# Reading a minibinder interface, substitution by substitution

The target is vacuolar protein sorting-associated protein 41 homolog from Malus, possibly just one domain of it: MIVERKYAEAASVCPKLLRGSASAWERWVFHFAHLRQLPVLVPYVPTENPRLRDTAYEVALVALATNPSFHKELLSTVKSWPPVIYSSLPVISAIEPQLNTSSMTNAHKEALAVLYEIDGQYEKAFALYADLLKPDIFSFIEKHNLYDMILFGKRLSS

The starting design is a 65-residue minibinder: MSSSSSEFRSAVLAFARFVVNVYGESDEVYEEFRRKLKESKDEEEAVELFDEFVEDIEEEARRRR

A model of the two together, with the target as the first chain:
Amino acid sequence: MIVERKYAEAASVCPKLLRGSASAWERWVFHFAHLRQLPVLVPYVPTENPRLRDTAYEVALVALATNPSFHKELLSTVKSWPPVIYSSLPVISAIEPQLNTSSMTNAHKEALAVLYEIDGQYEKAFALYADLLKPDIFSFIEKHNLYDMILFGKRLSS
Amino acid sequence: MSSSSSEFRSAVLAFARFVVNVYGESDEVYEEFRRKLKESKDEEEAVELFDEFVEDIEEEARRRR
């Protein structure tokens, strides 16, 4: 069936059709979300000119987070989008229930760590980065002054 | 980013189908737009036709509630 291809094709033309209308972009973000097709629109959603309401970005990130096929896209999106355009808490809340399930992917864990970092929850972000064996963990420790976490053996309890 | 006029029109038609489905309009509304779009000279005219198409549909939806 080519239904997903048609939605992806429609999404690809949105920049030329919706242009700088924040209200039009917000409307169609909601429509794609309602039809469970928002993940295919996300690469085209503008983060400036126009800037959309924070809730449009939050809905988009939640749509990526709750669809197993799009966890890598979630990760790339939270790494690229300016953190000031949305609240990380609603997105964290959508991911956290899955944290200790067997379906949790490395991309899912890393995206959650990035969101914790954006939210200022550095200890939780550190615990996930450490679990993922990220090679730059010492840079993260220095950046956020987390030496006490290591020295006292603190870890996030679940 | 250059694309053929045919690729652009195909994508606009995919979105127009989506609009018709979202608002519960008939296939006749879609086909009327498709005929107008075929006669467009360039991407700018296609965008103008699309703007009118969506505006007409949204106006109709407001009257129906």
């Amino acid at each position: 069936m080519i239904v997903e291809r048609k939605y992806a094709e429609a999404a690809s033309v949105c920049p030329k059709l919706l242009r700088g209308s924040a209200s039009a972009w917000e409307r169609w973000v909601f429509h794609f979300a309602h039809l469970r097709q928002l993940p295919v629109l996300v690469p085209y959603v503008p983060t400036e000119n126009p800037r959309l309401r924070d809730t449009a970005y939050e809905v988009a990130l939640v749509a990526l987070a709750t669809n197993p096929s799009f966890h890598k896209e979630l990760l790339s999106t939270v790494k690229s989008w300016p953190p000031v355009i949305y609240s990380s808490l609603p997105v964290i809340s959508a991911i956290e229930p899955q944290l200790n399930t067997s379906s949790m992917t490395n991309a899912h864990k890393e995206a959650l760590a990035v969101l914790y970092e954006i939210d200022g929850q550095y200890e939780k972000a550190f615990a996930l980065y450490a679990d993922l064996l990220k090679p730059d963990i010492f840079s993260f420790i220095e950046k956020h002054n987390l030496y006490d976490m290591i020295l006292f053996g603190k870890r996030l309890s679940s | 980013m250059s694309s053929s006029s045919s690729e652009f029109r195909s994508a606009v038609l995919a979105f127009a189908r989506f609009v018709v489905n979202v608002y519960g309009e008939s296939d006749e509304v879609y086909e009327e737009f498709r005929r107008k779009l075929k006669e467009s000279k360039d991407e700018e005219e296609a965008v103008e036709l699309f703007d009118e198409f969506v505006e007409d549909i949204e106006e109709e939806a407001r009257r129906r509630r």

The mostly helical site combines the target's hydrophobic A10, V13, L17 and W28 with charged E9, K16, R19 and R27. The binder meets it with helices 1 and 3.

Every structure and effect on binding here is computed, not measured. All substitutions are in the binder, and each variant is built on and compared with the reference, the best design so far.

## 1. Position 14

Q: Is A to I at position 14 expected to increase affinity?

A: No; a large decrease is expected. In helix 1, A14 rests against the target's E9 and A10. Isoleucine keeps only E9, and the binder's S10 loses its hydrogen bond to that residue. The branched side chain may be too bulky here.

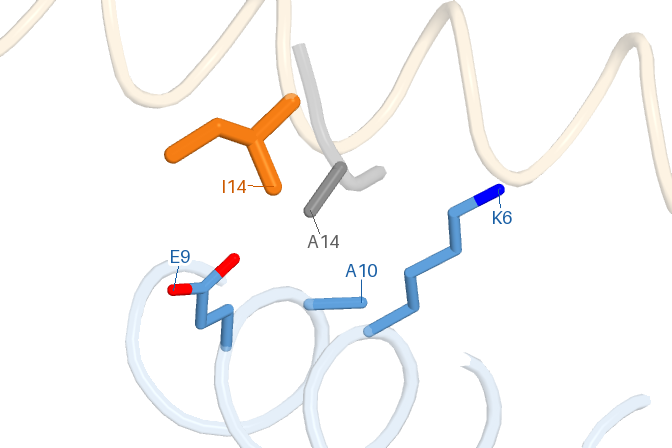
A to I at position 14 near target K6, E9 and A10, with the old side chain gray, the new one orange and target residues blue. Only one of the repeated predictions is pictured each time, with dashes for its possible hydrogen bonds; some don't hold up in repeat predictions, and the text doesn't count them.

## 2. Positions 11 and 43

Q: Would A to D at position 11 with E to R at position 43 be preferred over the reference?

A: No, the reference is predicted to bind far better. A11 touches the target's E9 and V13, while E43 in helix 3 forms a salt bridge with its K16. The variant cannot be placed reliably. Both substitutions could bring like charges together.

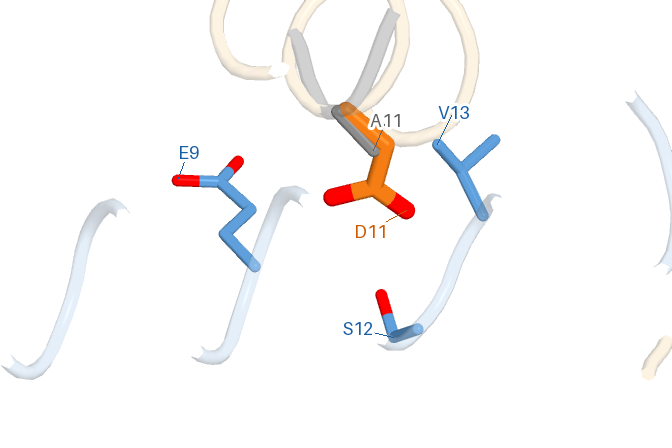
A to D at position 11, overlaid on the reference pose, with target E9, S12 and V13.

## 3. Positions 14 and 58

Q: A to R at position 14 plus E to R at position 58: tighter, looser or the same?

A: Much looser, by prediction, with no dependable binding arrangement. A long side chain replaces the compact A14, and helix 3 gives up E58's salt bridge to target R27. Crowding, repulsion or both could be responsible.

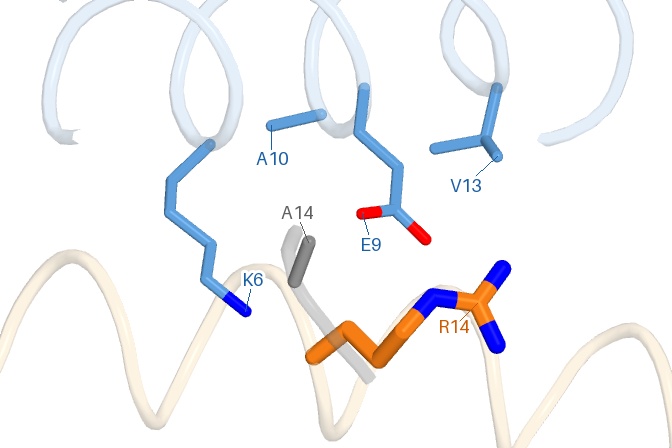
A to R at position 14, with target K6, E9, A10 and V13.

## 4. Position 12

Q: Is V to A at position 12 going to weaken binding?

A: Yes, predicted binding is far worse. V12 in helix 1 lies against target L17, and with alanine the binder's placement becomes uncertain. The two lost methyl groups probably supply important hydrophobic contact.

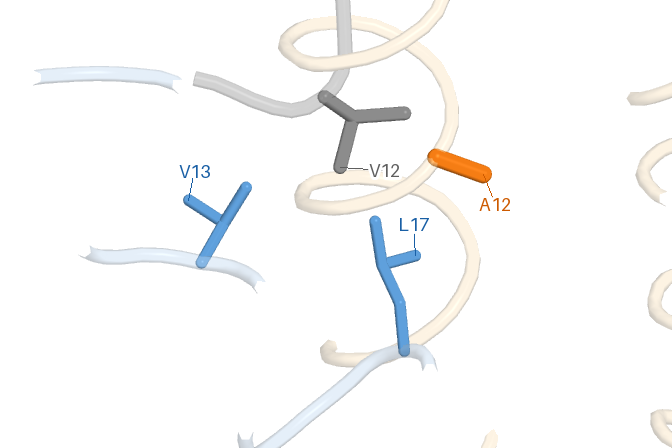
V to A at position 12, with target V13 and L17.

## 5. Positions 18 and 58

Q: How does F to Q at position 18 with E to R at position 58 affect complex formation?

A: It is predicted to be strongly disfavoured. F18 in helix 1 nestles among the target's Y7, W28, H31, F32 and L35, a largely nonpolar setting that may suit glutamine poorly. But the charge facing target R27 also flips, and without a trustworthy model the effects stay entangled.

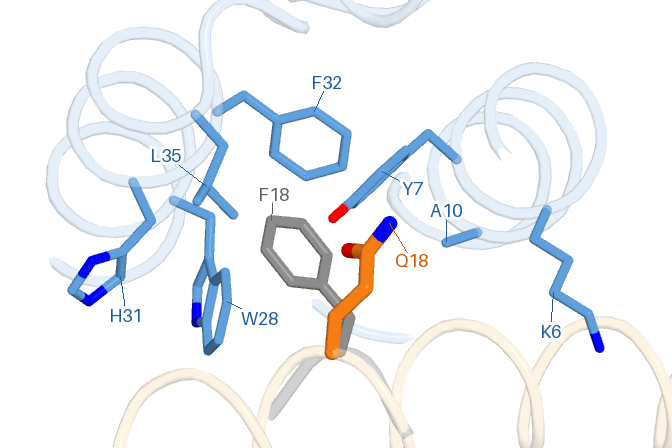
F to Q at position 18, overlaid on the reference pose, with target Y7, W28, H31, F32 and L35 among its neighbours.

## 6. Position 14

Q: Is A to H at position 14 expected to increase affinity?

A: No; a large decrease is expected. Histidine reaches target K6 and hydrogen-bonds to E9, but gives up alanine's contact with A10. The binder's S10 also loses target E9, and its F18 loses H31. As with isoleucine, extra bulk seems to disturb the surrounding fit.

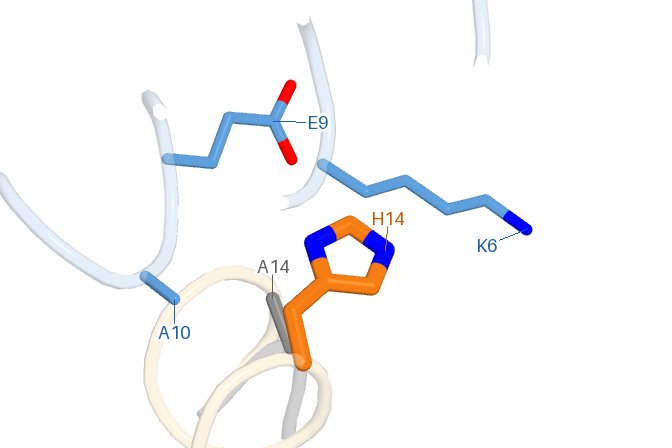
A to H at position 14, with target K6, E9 and A10.

## 7. Positions 11 and 51

Q: Would A to G at position 11 with D to S at position 51 be preferred over the reference?

A: No; their predicted binding is about equal, so the reference stays. Glycine only grazes the target's E9, A10 and V13. In helix 3, serine drops D51's salt bridge to target R19, while the binder's V47 gains contact with L17, possibly compensating.

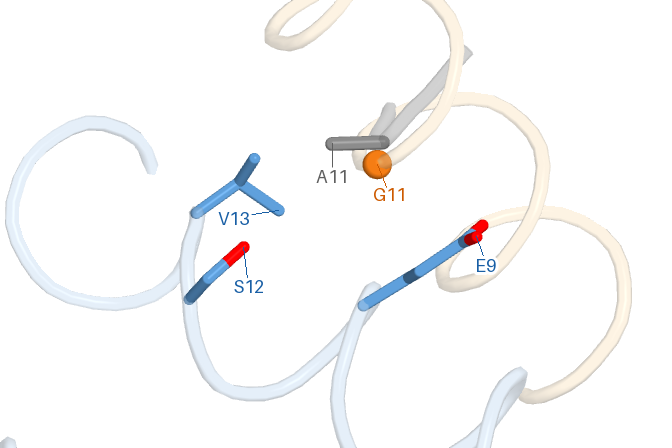
A to G at position 11, with target E9, S12 and V13.

## 8. Positions 8 and 11

Q: F to N at position 8 plus A to S at position 11: tighter, looser or the same?

A: Much looser in the prediction, which yields no reliable complex. F8 in helix 1 covers the target's V13 and K16, and A11 also touches V13. Two polar replacements plausibly leave that valine poorly covered, though neither is tested alone.

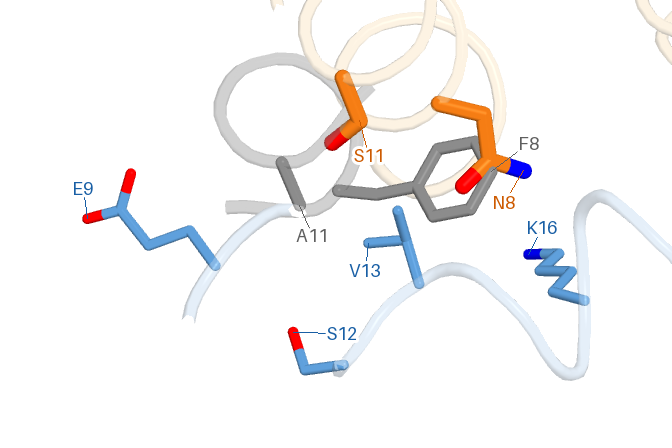
F to N at position 8 and A to S at position 11, with target E9, S12, V13 and K16.

## 9. Positions 3 and 15

Q: Is S to G at position 3 with F to M at position 15 going to weaken binding?

A: Yes, predicted binding is far worse, and the docking is uncertain. S3 has no lasting contact with the target, whereas F15 meets its A10, V13, C14, L17 and W28. Flexible methionine may fill that space less well than a ring, although glycine could also loosen helix 1.

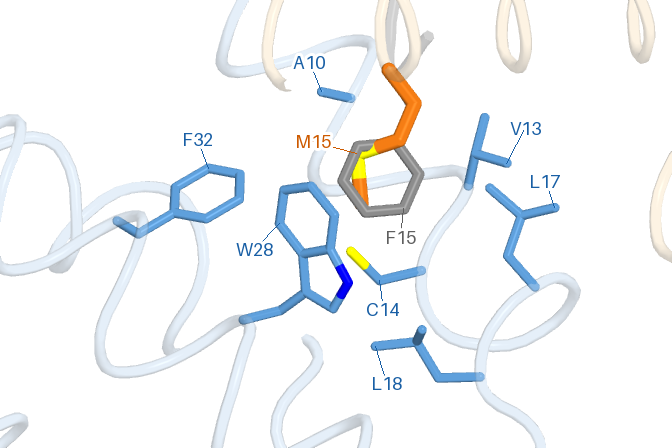
F to M at position 15, with target residues including A10, V13, C14, L17 and W28.

## 10. Positions 18 and 19

Q: How does F to A at position 18 with V to Y at position 19 affect complex formation?

A: It is predicted to be disfavoured. Of F18's target partners, alanine retains only W28. Tyrosine keeps V19's contact with that tryptophan and adds a hydrogen bond, perhaps too little to offset the missing hydrophobic bulk.

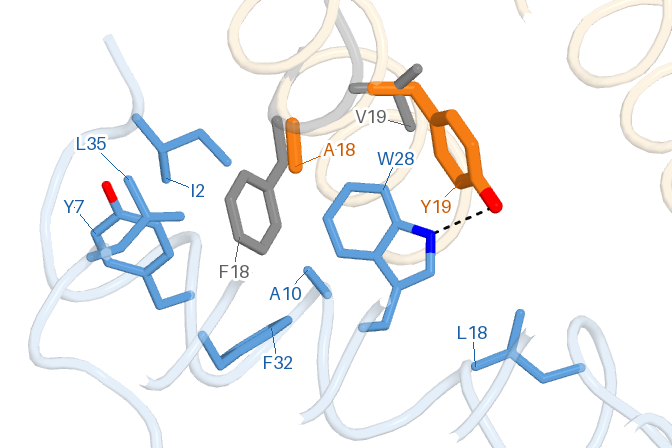
F to A at position 18 and V to Y at position 19, with target residues including Y7, W28, F32 and L35.

## 11. Position 21

Q: Is N to D at position 21 expected to increase affinity?

A: Yes, an increase is expected. N21 in helix 1 makes no consistent contact, but aspartate forms a salt bridge with target R5. It adds a complementary charge with almost no change in size, which likely explains the gain. This variant becomes the reference.

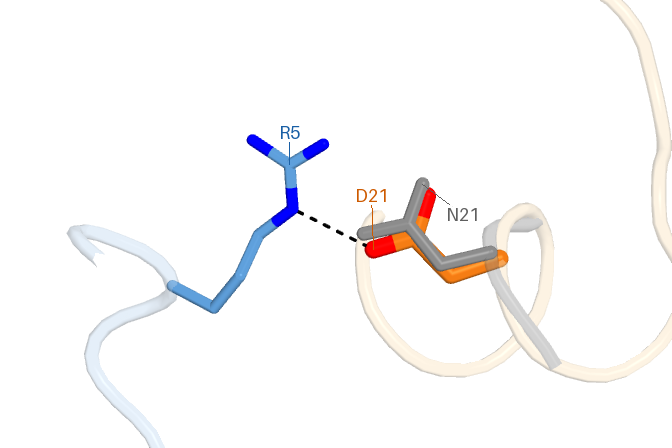
N to D at position 21, with target R5.

## 12. Position 58

Q: Would A in place of E at position 58 be preferred over the reference?

A: No, the reference is predicted to bind far better. Alanine cannot form the salt bridge to target R27, and the binder no longer settles convincingly. Since nothing else changes, this points to E58 as an anchor.

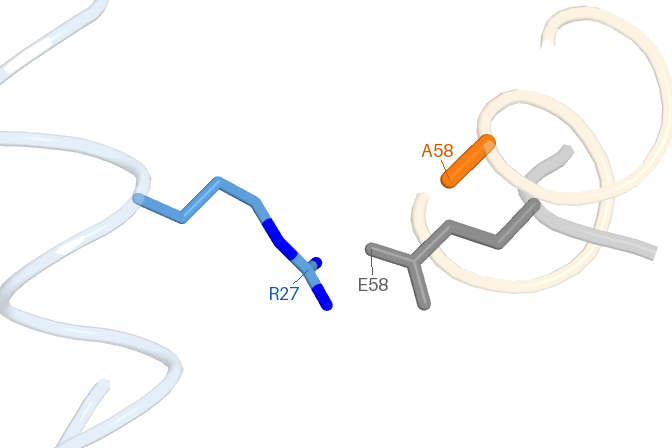
E to A at position 58, with target R27.

## 13. Positions 50 and 58

Q: F to E at position 50 plus E to K at position 58: tighter, looser or the same?

A: Predicted binding is much looser, with no credible placement. A charge replaces the helix 3 ring that leans on target L17, and lysine replaces R27's acidic partner. Losing E58 could suffice, so position 50's share is unknown.

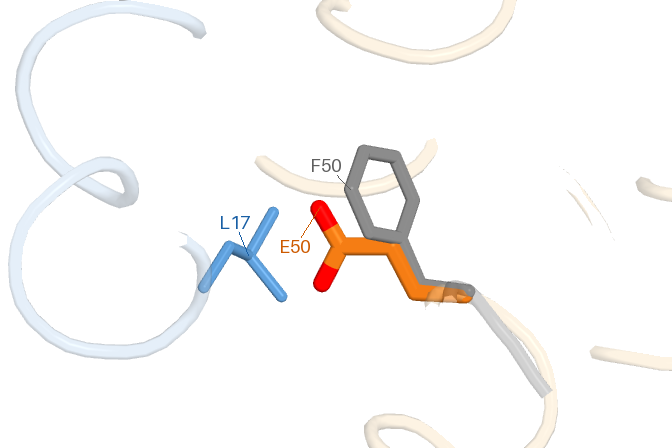
F to E at position 50, overlaid on the reference pose, with target L17.

## 14. Positions 15 and 51

Q: Is F to M at position 15 with D to S at position 51 going to weaken binding?

A: Yes, predicted binding is far worse, and the geometry is unresolved. The variant removes both F15's ring, which now also touches target L18, and the acid facing R19. Serine was tolerated in variant 7, so methionine is the likelier cause, though the background differs.

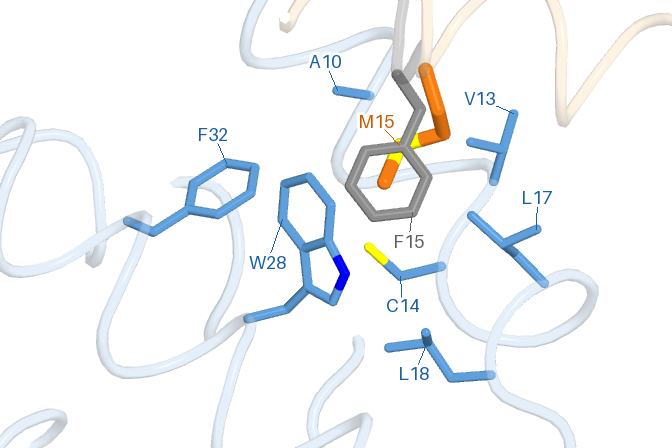
F to M at position 15, with target residues including A10, C14, L17, L18 and W28.

## 15. Position 51

Q: How does D to Q at position 51 affect complex formation?

A: It is predicted to be disfavoured. Glutamine trades the salt bridge with target R19 for a hydrogen bond to the backbone of L17. That seems a poor exchange, but variant 7 loses the same bridge without net cost, so charge may not be the whole explanation.

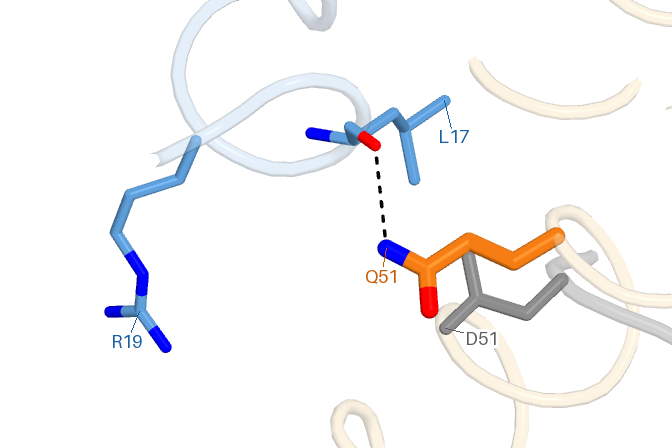
D to Q at position 51, with target L17 and R19.

## 16. Positions 11 and 18

Q: Is A to G at position 11 with F to I at position 18 expected to increase affinity?

A: Yes, an increase is expected, and both substitutions enter the reference. Glycine only brushes the target, losing A11's backbone hydrogen bond to E9. Isoleucine keeps the target's Y7 and W28, leaves H31, F32 and L35, and picks up K6. The binder's D21 gains a salt bridge to K6, while its A14 loses E9 and its F15 loses V13.

The smaller side chains may let helix 1 settle differently, but neither can take the credit alone.

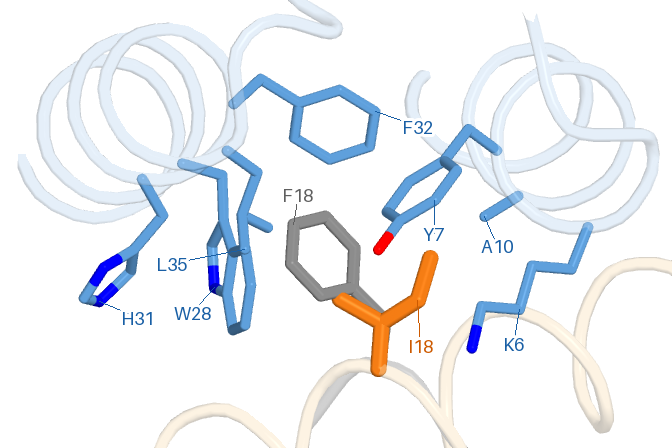
F to I at position 18, with target residues including K6, Y7, W28, H31, F32 and L35.

## 17. Position 54

Q: Would V to D at position 54 be preferred over the reference?

A: No; neither is predicted to bind better, and valine stays. V54 in helix 3 has no stable contact, and aspartate only skims target R27. An opposite charge nearby apparently adds little without a proper salt bridge.

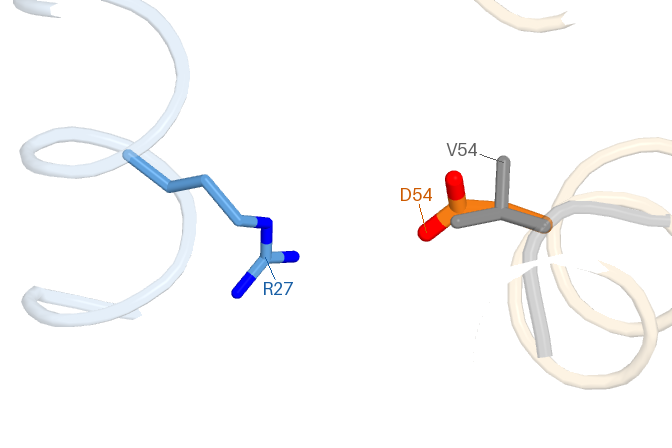
V to D at position 54, with target R27.

## 18. Position 1

Q: M to S at position 1: tighter, looser or the same?

A: About the same, by prediction, so the reference stands. Neither residue engages the target from this terminal loop, which fits the lack of effect.

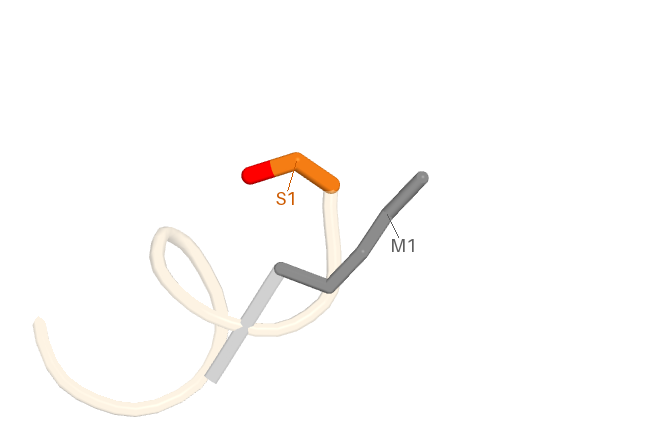
M to S at position 1, with no target residue near enough to draw.

## 19. Position 15

Q: Is F to V at position 15 going to weaken binding?

A: Yes, predicted binding is worse. Valine retains the target's A10, L17 and W28 but misses C14 and L18. The binder's I18 and D21 also lose target K6, and its V22 loses W28. The ring seems both to fill this hollow and to position the rest of helix 1.

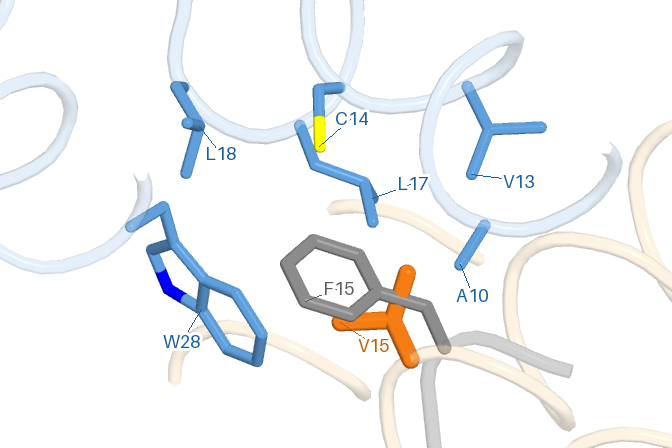
F to V at position 15, with target residues including A10, C14, L17, L18 and W28.

## What this target wants

The best design is variant 16, carrying A to G at position 11, F to I at position 18 and N to D at position 21: MSSSSSEFRSGVLAFARIVVDVYGESDEVYEEFRRKLKESKDEEEAVELFDEFVEDIEEEARRRR

It is predicted to bind far better than the start, with a confidently modelled interface.

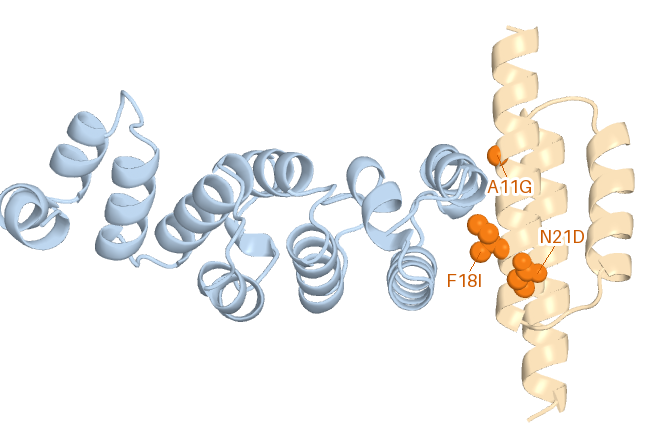
The final complex, with the target pale blue, the binder pale orange and side chains that differ from the start as orange spheres.

The predictions favor a hydrophobic face on helix 1, with F15's ring among the target's A10, C14, L17, L18 and W28, and V12 against L17. The binder's I18, V19 and V22 also meet target W28, F8 covers V13, and V47 and F50 adjoin L17, though these are not tested individually. Position 14 does best with alanine, and glycine at 11 works together with isoleucine at 18.

Around that core, they favor acids that pair with the target's basic residues: E58 with R27 most clearly, D21 with K6 (R5 before variant 16) and, less decisively, D51 with R19. Binder E43 also pairs with target K16, but is never changed alone.

They argue against enlarging position 14, shrinking 12 or 15, or removing the acid at 58. Polar replacements at 8, 18 and 50 also look risky, though that evidence comes only from paired substitutions.